Target, peptidase M22 glycoprotease from Treponema (possibly a single domain of it): MKSLAIDSASPCMVIAAKNGNEKATLSLDIGMKQSQRILPAIDDILAQVGLKPADLDYMALCEGPGTFTGLRLAFSALKAIELSCGKPIYGIPSLEAYAFPFRDFGGTVVSVIDAKKDQFFAAAYENGTCVLEAEDTTAEKIAAFLGRRGTKSLVVGPDAALFSEKIREADGALDIISFSSQPNPTDALFTIAENLIEQKKEPLKDYDGPVYLRKSEAELALDAK

Starting design, a 63-residue minibinder: DIEFDFDPEAENIDLKTFYYYYFVYKALAEEKGLSFDFDRFFDKFIEFLEENGYDDLIEELER

The predicted pose of the binder on its target:
Amino acid sequence: MKSLAIDSASPCMVIAAKNGNEKATLSLDIGMKQSQRILPAIDDILAQVGLKPADLDYMALCEGPGTFTGLRLAFSALKAIELSCGKPIYGIPSLEAYAFPFRDFGGTVVSVIDAKKDQFFAAAYENGTCVLEAEDTTAEKIAAFLGRRGTKSLVVGPDAALFSEKIREADGALDIISFSSQPNPTDALFTIAENLIEQKKEPLKDYDGPVYLRKSEAELALDAK
Amino acid sequence: DIEFDFDPEAENIDLKTFYYYYFVYKALAEEKGLSFDFDRFFDKFIEFLEENGYDDLIEELER
């Protein structure tokens, strides 16, 4: 299949294009310039595999949780291609996409994103099956959960190093390994999206947007009324 | 060089609108055998936003 995938749920944006067995991947960790740089980056990565936006069969992205700015950039870029070229978009939960490459680990894969305010967006998987649904929580609560599982744990995601530091402070006896390298979930995005297509799942609709696990301050104020 | 004609009657111009025009004019330039220059496109779109009072989007794009 002919595909474009974006992860911008973290500050380091990863973009990949696939044309059958040909793949190209790039990452951009350029701070504030990402809003304008995403455009030529998409064209360049598509060109590496002999594609234009109109040639695509589908697009995929990490749909959230993640940074507000990063998710907004990725959604806006792919929605623009959908509008101009009529190509479908598939949204994949960010934490699932980060965990997927490690599904054969044999213990508990903990996928994490820094949620700020000493909290994390976290999910956990064993043998590819979700054992902890994505939530906005603390290292202490995750440490308690992992203690009850009693398995070796692999921490993954863009903030794996920070989370591992916090969870060792909470429970130094836990058997934890950290995969702290920059994640590249784009192969997971392609695989999960193509499974959704095979299952005849519907693509994102016009009203679908990023998944946010933490309410904004304005939303919290309204809820308190 | 391709000429950019942004709709002054458009409402609710946002980041998606900027990306949409990029892909449309990039494809059109290729179809017509004209050159497409990103910096010229960007500068022209910023002028259009200034003329129509989209200060918040200008800040976002120039950030």

The site is mostly helical. It takes in the target's stretch from S35 to D43 and another from R72 to S84, along with P53 and the loop residues M32, K33 and K52. Hydrophobic L39, I42, L73, A77, A80, I81 and L83 lie among polar and charged residues such as Q36, D43 and R72. The binder lays its first helix across this surface, while its second and third helices meet the target around Q36 and R72.

All structures and outcomes here are computed, and none has been checked by experiment. Each variant is built from and compared with the baseline, meaning the best design so far. Changes always refer to binder residues.

The first variant is L15A+F18I+Y20K, all in helix 1. L15 rests against target L73 and S76, F18 against target L39, and Y20 against target L83 and S84. Predicted affinity decreases, and the binder can no longer be placed reliably. Shrinking two hydrophobic side chains and putting a charge beside a target leucine could each contribute, but their effects can't be separated.

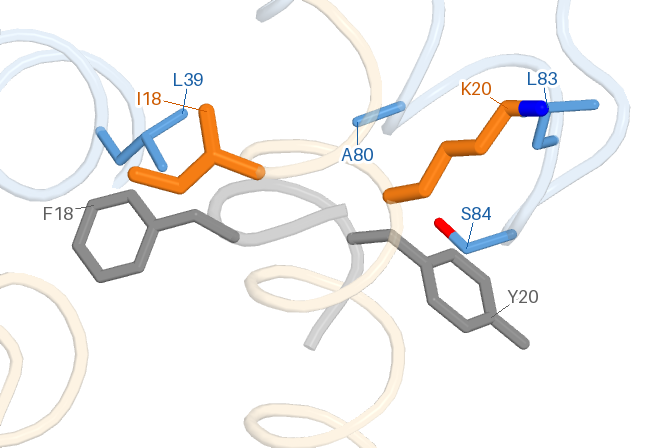
Y20K and F18I near target L39, A80, L83 and S84, with old side chains in gray, new ones in orange and target residues in blue. In every panel, a dashed line is a polar contact in that particular model; a bond that most other predictions lack is treated as absent in the text.

F42Q+L61I alters two neighbors of target Q36: F42 in helix 2 leans on it, and L61 in helix 3 hydrogen-bonds to it through the backbone. The prediction is about level with the baseline, which stays. Q42 only grazes target Q36, while I61 keeps the hydrogen bond, as suits a main-chain interaction. Binder E60 gains a backbone hydrogen bond to target S35 and binder R63 leaves target M32, so small gains and losses may cancel.

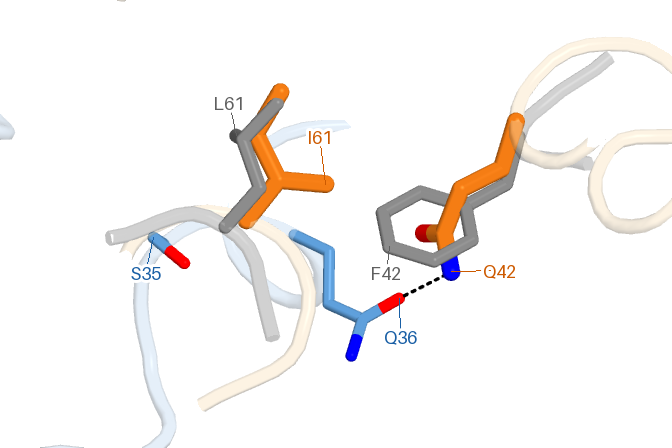
L61I and F42Q beside target S35 and Q36.

In F23D+E30D+F38L, the original F23 nestles among target L39, I42, P53, A80 and I81, E30 forms a salt bridge with target K52, and F38 touches target Q36. This variant scores below the baseline in the prediction, with no dependable binding mode. A carboxylate in that hydrophobic pocket is the obvious suspect, though the shorter side chains at 30 and 38 may also matter.

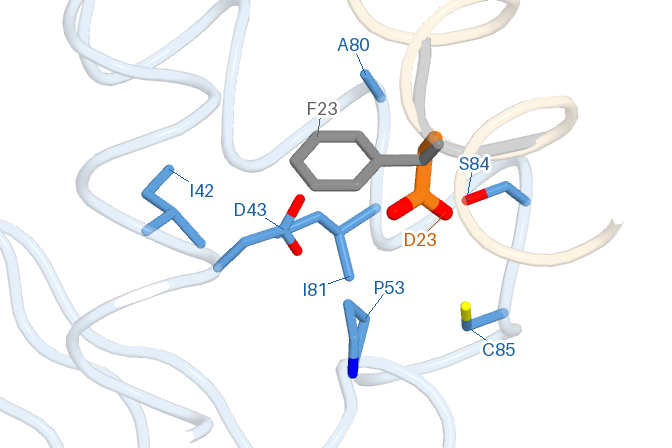
F23D overlaid on the earlier design's pose, with target I42, D43, P53, A80, I81, S84 and C85.

Next is Y19M alone. Y19, in the middle of helix 1, contacts target S35, I38, L39, S76 and A77 and hydrogen-bonds to the backbone of S35. The change is predicted to strengthen binding greatly, and it enters the baseline. M19 keeps target S35, L39, S76 and A77 but gives up I38 and the hydrogen bond. Binder R63 trades its contact with target M32 for a backbone-to-backbone hydrogen bond with target K33. A flexible, nonpolar methionine probably fits between the two target helices more easily than a rigid ring does, even at the price of a hydrogen bond.

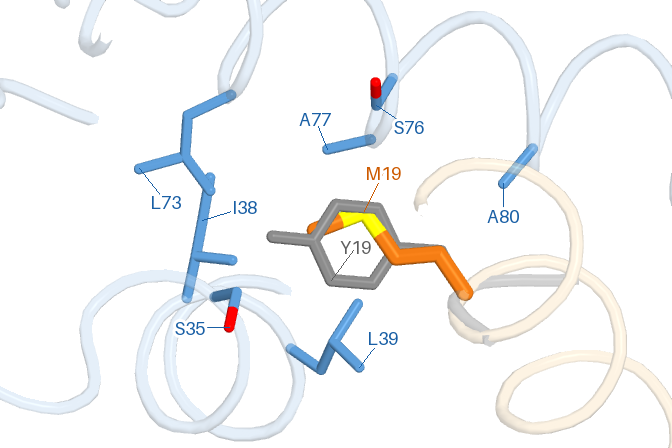
Y19M among target S35, I38, L39, L73, S76, A77 and A80.

L15A+F23R replaces the leucine that now lies against target R72, L73 and S76, along with the phenylalanine in the pocket by target I42 and I81. Predicted affinity decreases sharply, and no trustworthy pose emerges. Arginine would bring a charge into nonpolar surroundings while alanine removes contact farther along the helix, and either could be responsible.

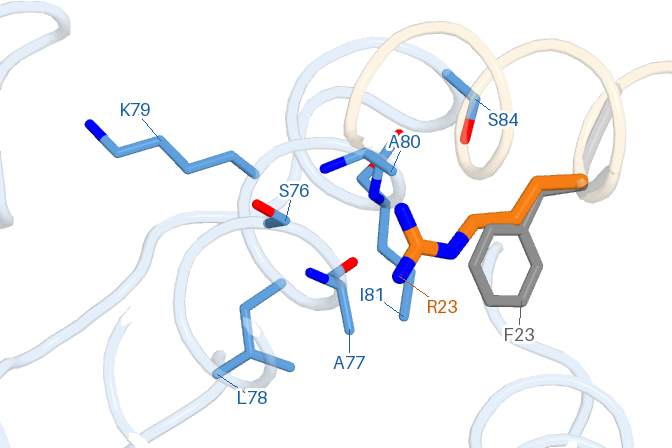
F23R overlaid on the earlier design's pose, with target S76, A77, L78, K79, A80, I81 and S84.

M19Q swaps the methionine touching target S35, L39, S76 and A77 for a side chain of similar length. The variant comes out far behind in the prediction, and its placement is uncertain. Since glutamine is also flexible, the likely problem is polarity: its amide would be buried near target L39 and A77 without enough hydrogen-bond partners. Position 19 seems to need nonpolar character as well as the right shape.

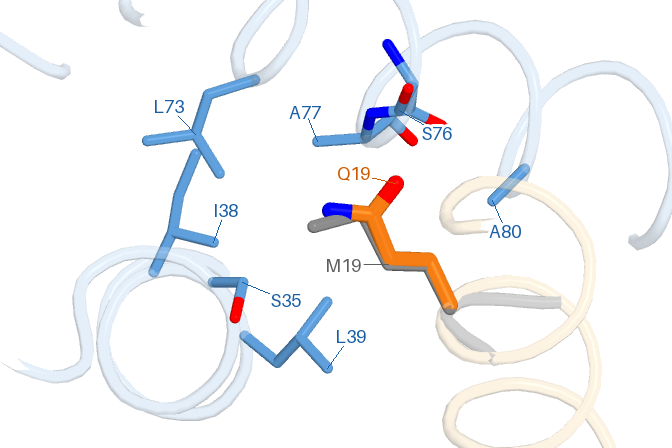
M19Q overlaid on the earlier design's pose, with target S35, I38, L39, L73, S76, A77 and A80.

Y22I+F23N changes adjacent aromatics. Y22 lies against target L39 and D43 and hydrogen-bonds to D43, while F23 fills the neighboring pocket. The pair is predicted to diminish binding severely, and the model finds no convincing arrangement. Isoleucine can't make the tyrosine's hydrogen bond, and asparagine is small and polar for that pocket. As with aspartate and arginine at 23, the accompanying change prevents a clean attribution.

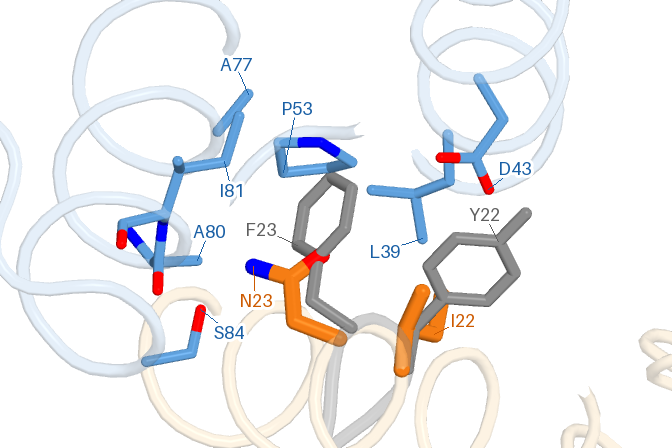
F23N and Y22I overlaid on the earlier design's pose, with target L39, D43, P53, A77, A80, I81 and S84.

F42S revisits the helix 2 phenylalanine whose only target partner is Q36. It scores far below the baseline in the prediction, without a well-defined pose. That contact hardly explains the result, especially as glutamine was tolerated here alongside L61I. Perhaps a larger side chain helps hold the binder's own helices together and serine is too small for the job.

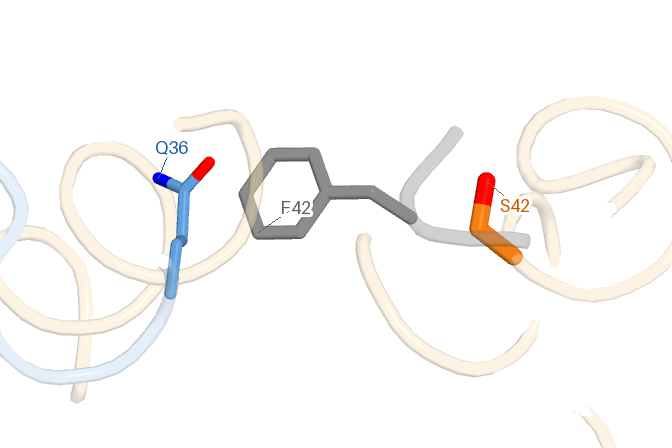
F42S overlaid on the earlier design's pose, next to target Q36.

E60W acts on helix 3, where the glutamate forms a salt bridge with target R72. It is predicted to weaken binding substantially. W60 does reach target S35 and L73, but the salt bridge is gone, binder M19 loses target S35, and binder R63 falls back on target M32 in place of its hydrogen bond to K33. The new hydrophobic contact apparently can't make up for the lost charge pair and the disturbance around it.

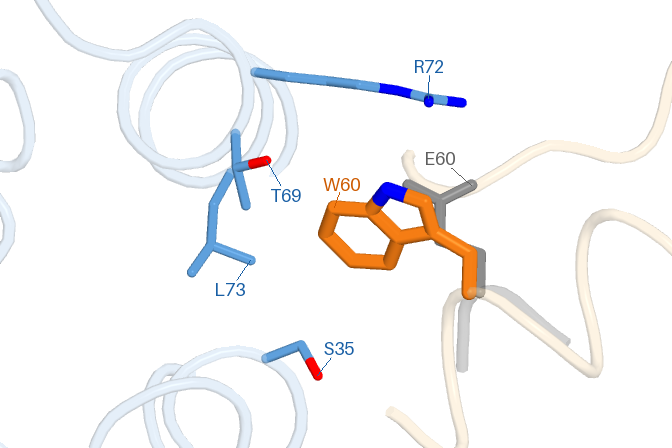
E60W with target S35, T69, R72 and L73.

E9N+K16T pairs a loop position that has no steady target contact with a helix 1 lysine now touching target K79 and A80. Predicted affinity increases, and both changes are carried forward. T16 hydrogen-bonds to target S76 and contacts target K79 and P210, and binder F38 picks up target P40. Removing a positive charge beside target K79 is a plausible benefit. N9 still has no lasting contact, but an indirect contribution can't be excluded.

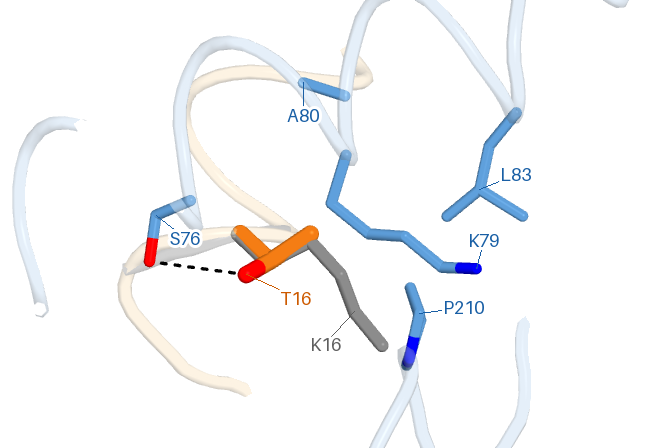
K16T with target S76, K79, A80, L83 and P210, the old binder overlaid on the new pose.

N9S+K26A changes the same loop position, which sits clear of the target, plus the helix 1 lysine that forms a salt bridge with target D43. The result falls far below the baseline in the prediction, and the binder's position becomes unreliable. Leaving D43 without its positive partner is the more direct explanation, although K26A isn't tested alone.

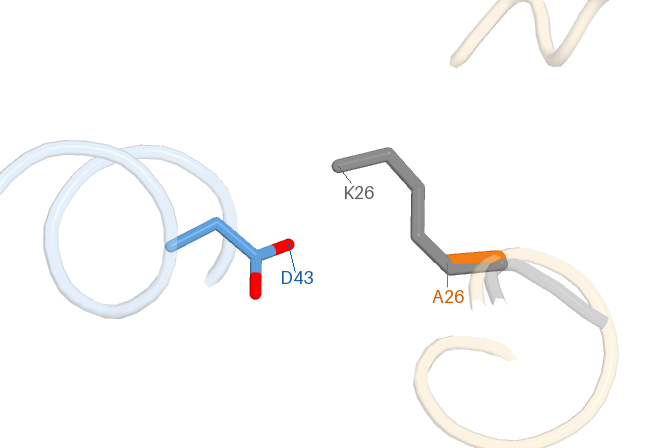
K26A overlaid on the earlier design's pose, facing target D43.

In A10L+T16I+D37T, the loop residues A10 and D37 have no consistent target partners, while T16 has its hydrogen bond to target S76 and its contacts with target K79 and P210. The combination is predicted to boost binding and becomes the baseline. I16 lies against target S76 and K79 with no hydrogen bond, and L10 and T37 stay off the interface. Binder K26 adds close contact with target D43, while binder L15 loses target L73 and binder Y20 loses target A80. Isoleucine may suit the hydrocarbon stem of K79 while remaining uncharged like threonine, but the contacts don't clearly explain the gain, and the loop changes may share in it.

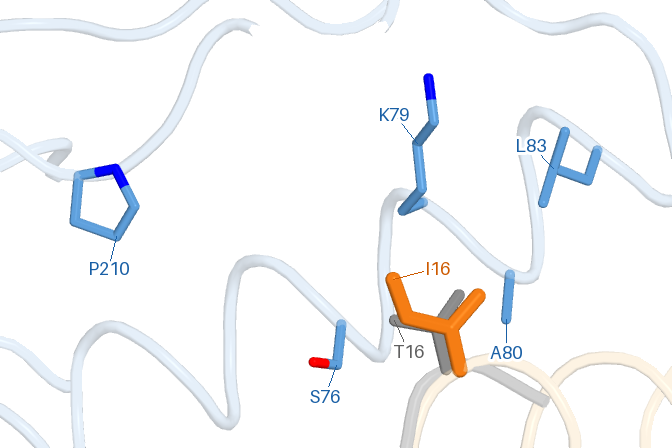
T16I with target S76, K79, A80, L83 and P210.

Y20L+F38S takes away the ring that lies against target L83 and S84 and the one against target Q36 and P40. Predicted affinity decreases steeply. The binder shifts on the target: L20 still touches L83 and S84, while S38 keeps P40, loses Q36 and hydrogen-bonds to target D44. Binder F42 also reaches target P40. Losing aromatic bulk may unseat the binder, and a new hydrogen bond doesn't appear to compensate.

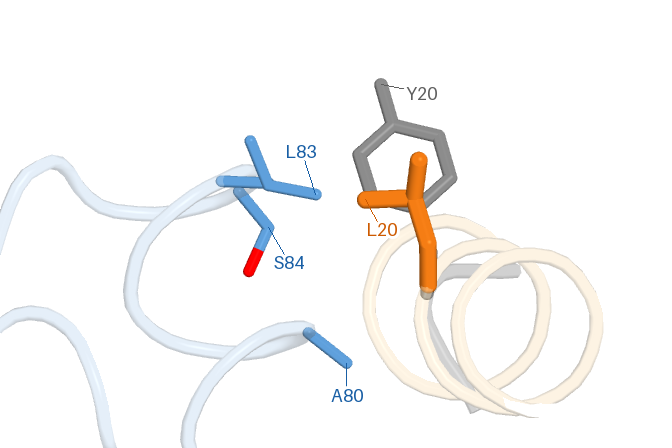
Y20L beside target A80, L83 and S84.

Y22L isolates the tyrosine that covers target L39 and hydrogen-bonds to target D43. It is predicted to weaken binding drastically, with no credible pose left. Leucine, like the isoleucine tried earlier, is hydrophobic but has neither ring nor hydroxyl. This spot, where a nonpolar patch meets an acidic residue, probably needs the reach and mixed chemistry of tyrosine.

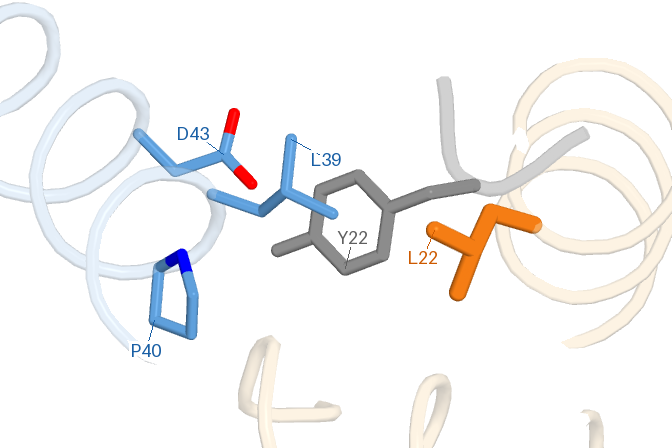
Y22L overlaid on the earlier design's pose, with target L39, P40 and D43.

M19Y+F42L restores the original tyrosine where methionine now touches target L39, S76 and A77, and puts leucine in place of the phenylalanine by target Q36. The variant comes out well behind in the prediction, by a large margin. Y19 regains target S35 and I38 and its hydrogen bond to the S35 backbone, while L42 only brushes Q36. Binder E11, Y20 and F38 add contacts with target V211, L213 and L39 respectively, and binder R63 loses its hydrogen bond to target K33. The loss agrees with the earlier preference for methionine, though F42L may add to it.

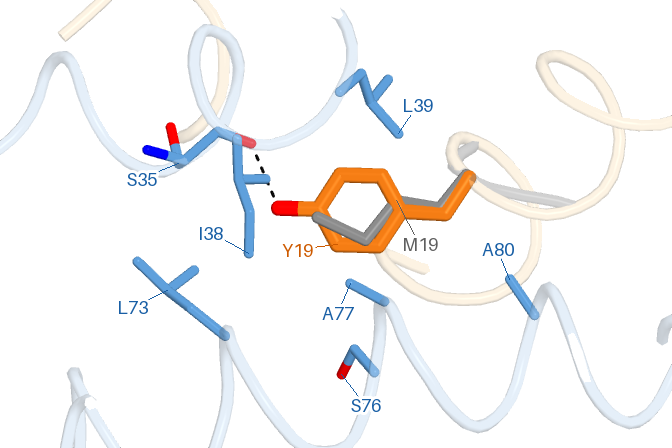
M19Y with target S35, I38, L39, L73, S76, A77 and A80, the old binder overlaid on the new pose.

M19Y+Y20L+E60L changes the methionine by target L39, S76 and A77, the tyrosine by target L83 and S84, and the glutamate paired with target R72. It is predicted to diminish binding heavily. Y19 again makes its hydrogen bond to target S35, L20 spreads over target A80, L83, S84 and L213, and L60 forms a backbone hydrogen bond to target S35 but has no salt bridge. Binder L15 and F38 gain target L73 and L39 respectively. Earlier single changes make both the tyrosine at 19 and the loss of E60 likely contributors, and wider contact again fails to yield a better prediction.

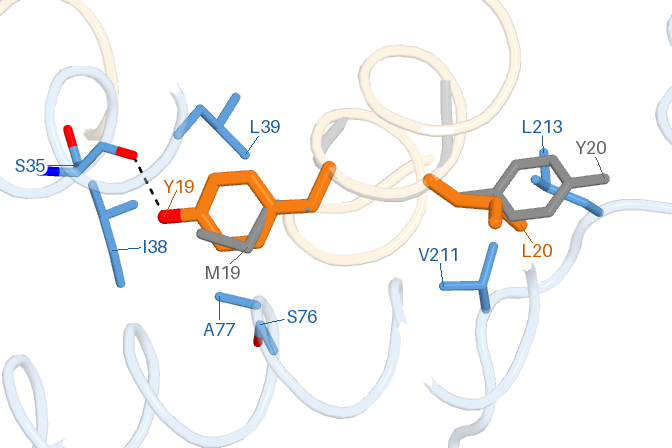
M19Y and Y20L with target S35, I38, L39, S76, A77, V211 and L213, the old binder overlaid on the new pose.

The best design overall is the one produced by A10L+T16I+D37T, which differs from the start by E9N+A10L+K16I+Y19M+D37T. Its interface is modelled with confidence, and its predicted binding is far stronger than that of the starting design.

Final sequence: DIEFDFDPNLENIDLITFMYYYFVYKALAEEKGLSFTFDRFFDKFIEFLEENGYDDLIEELER

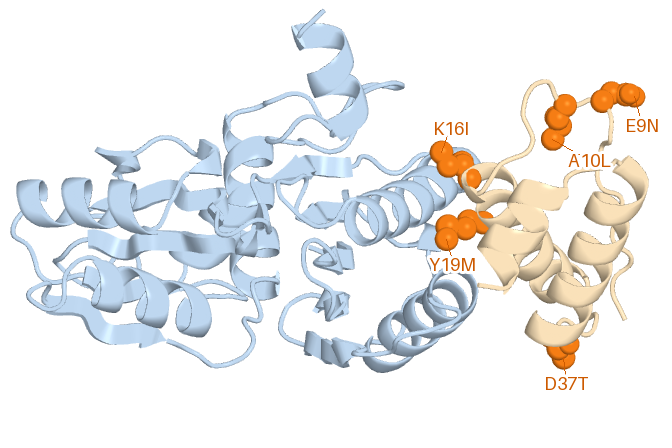
The final complex, with the target in pale blue, the binder in pale orange and the side chains that differ from the start as orange spheres.

For this target, the predictions favor a first helix with a hydrophobic middle and well-matched polar edges. The clearest preferences on the binder are a flexible, nonpolar methionine at 19 against target L39, S76 and A77, a tyrosine at 22 bridging target L39 and D43, and a glutamate at 60 facing target R72. Evidence from combined changes also favors phenylalanine at 23 in the pocket by target I42 and I81, lysine at 26 for target D43, and an uncharged residue such as isoleucine at 16 beside target K79. Binder L15, F18, Y20, E30 and F38 are best kept, though none is tested alone, and position 42 seems to need some bulk. The predictions argue against glutamine or tyrosine at 19, aliphatic replacements at 22, polar or charged residues at 23, serine at 42, and giving up a salt bridge for extra hydrophobic contact.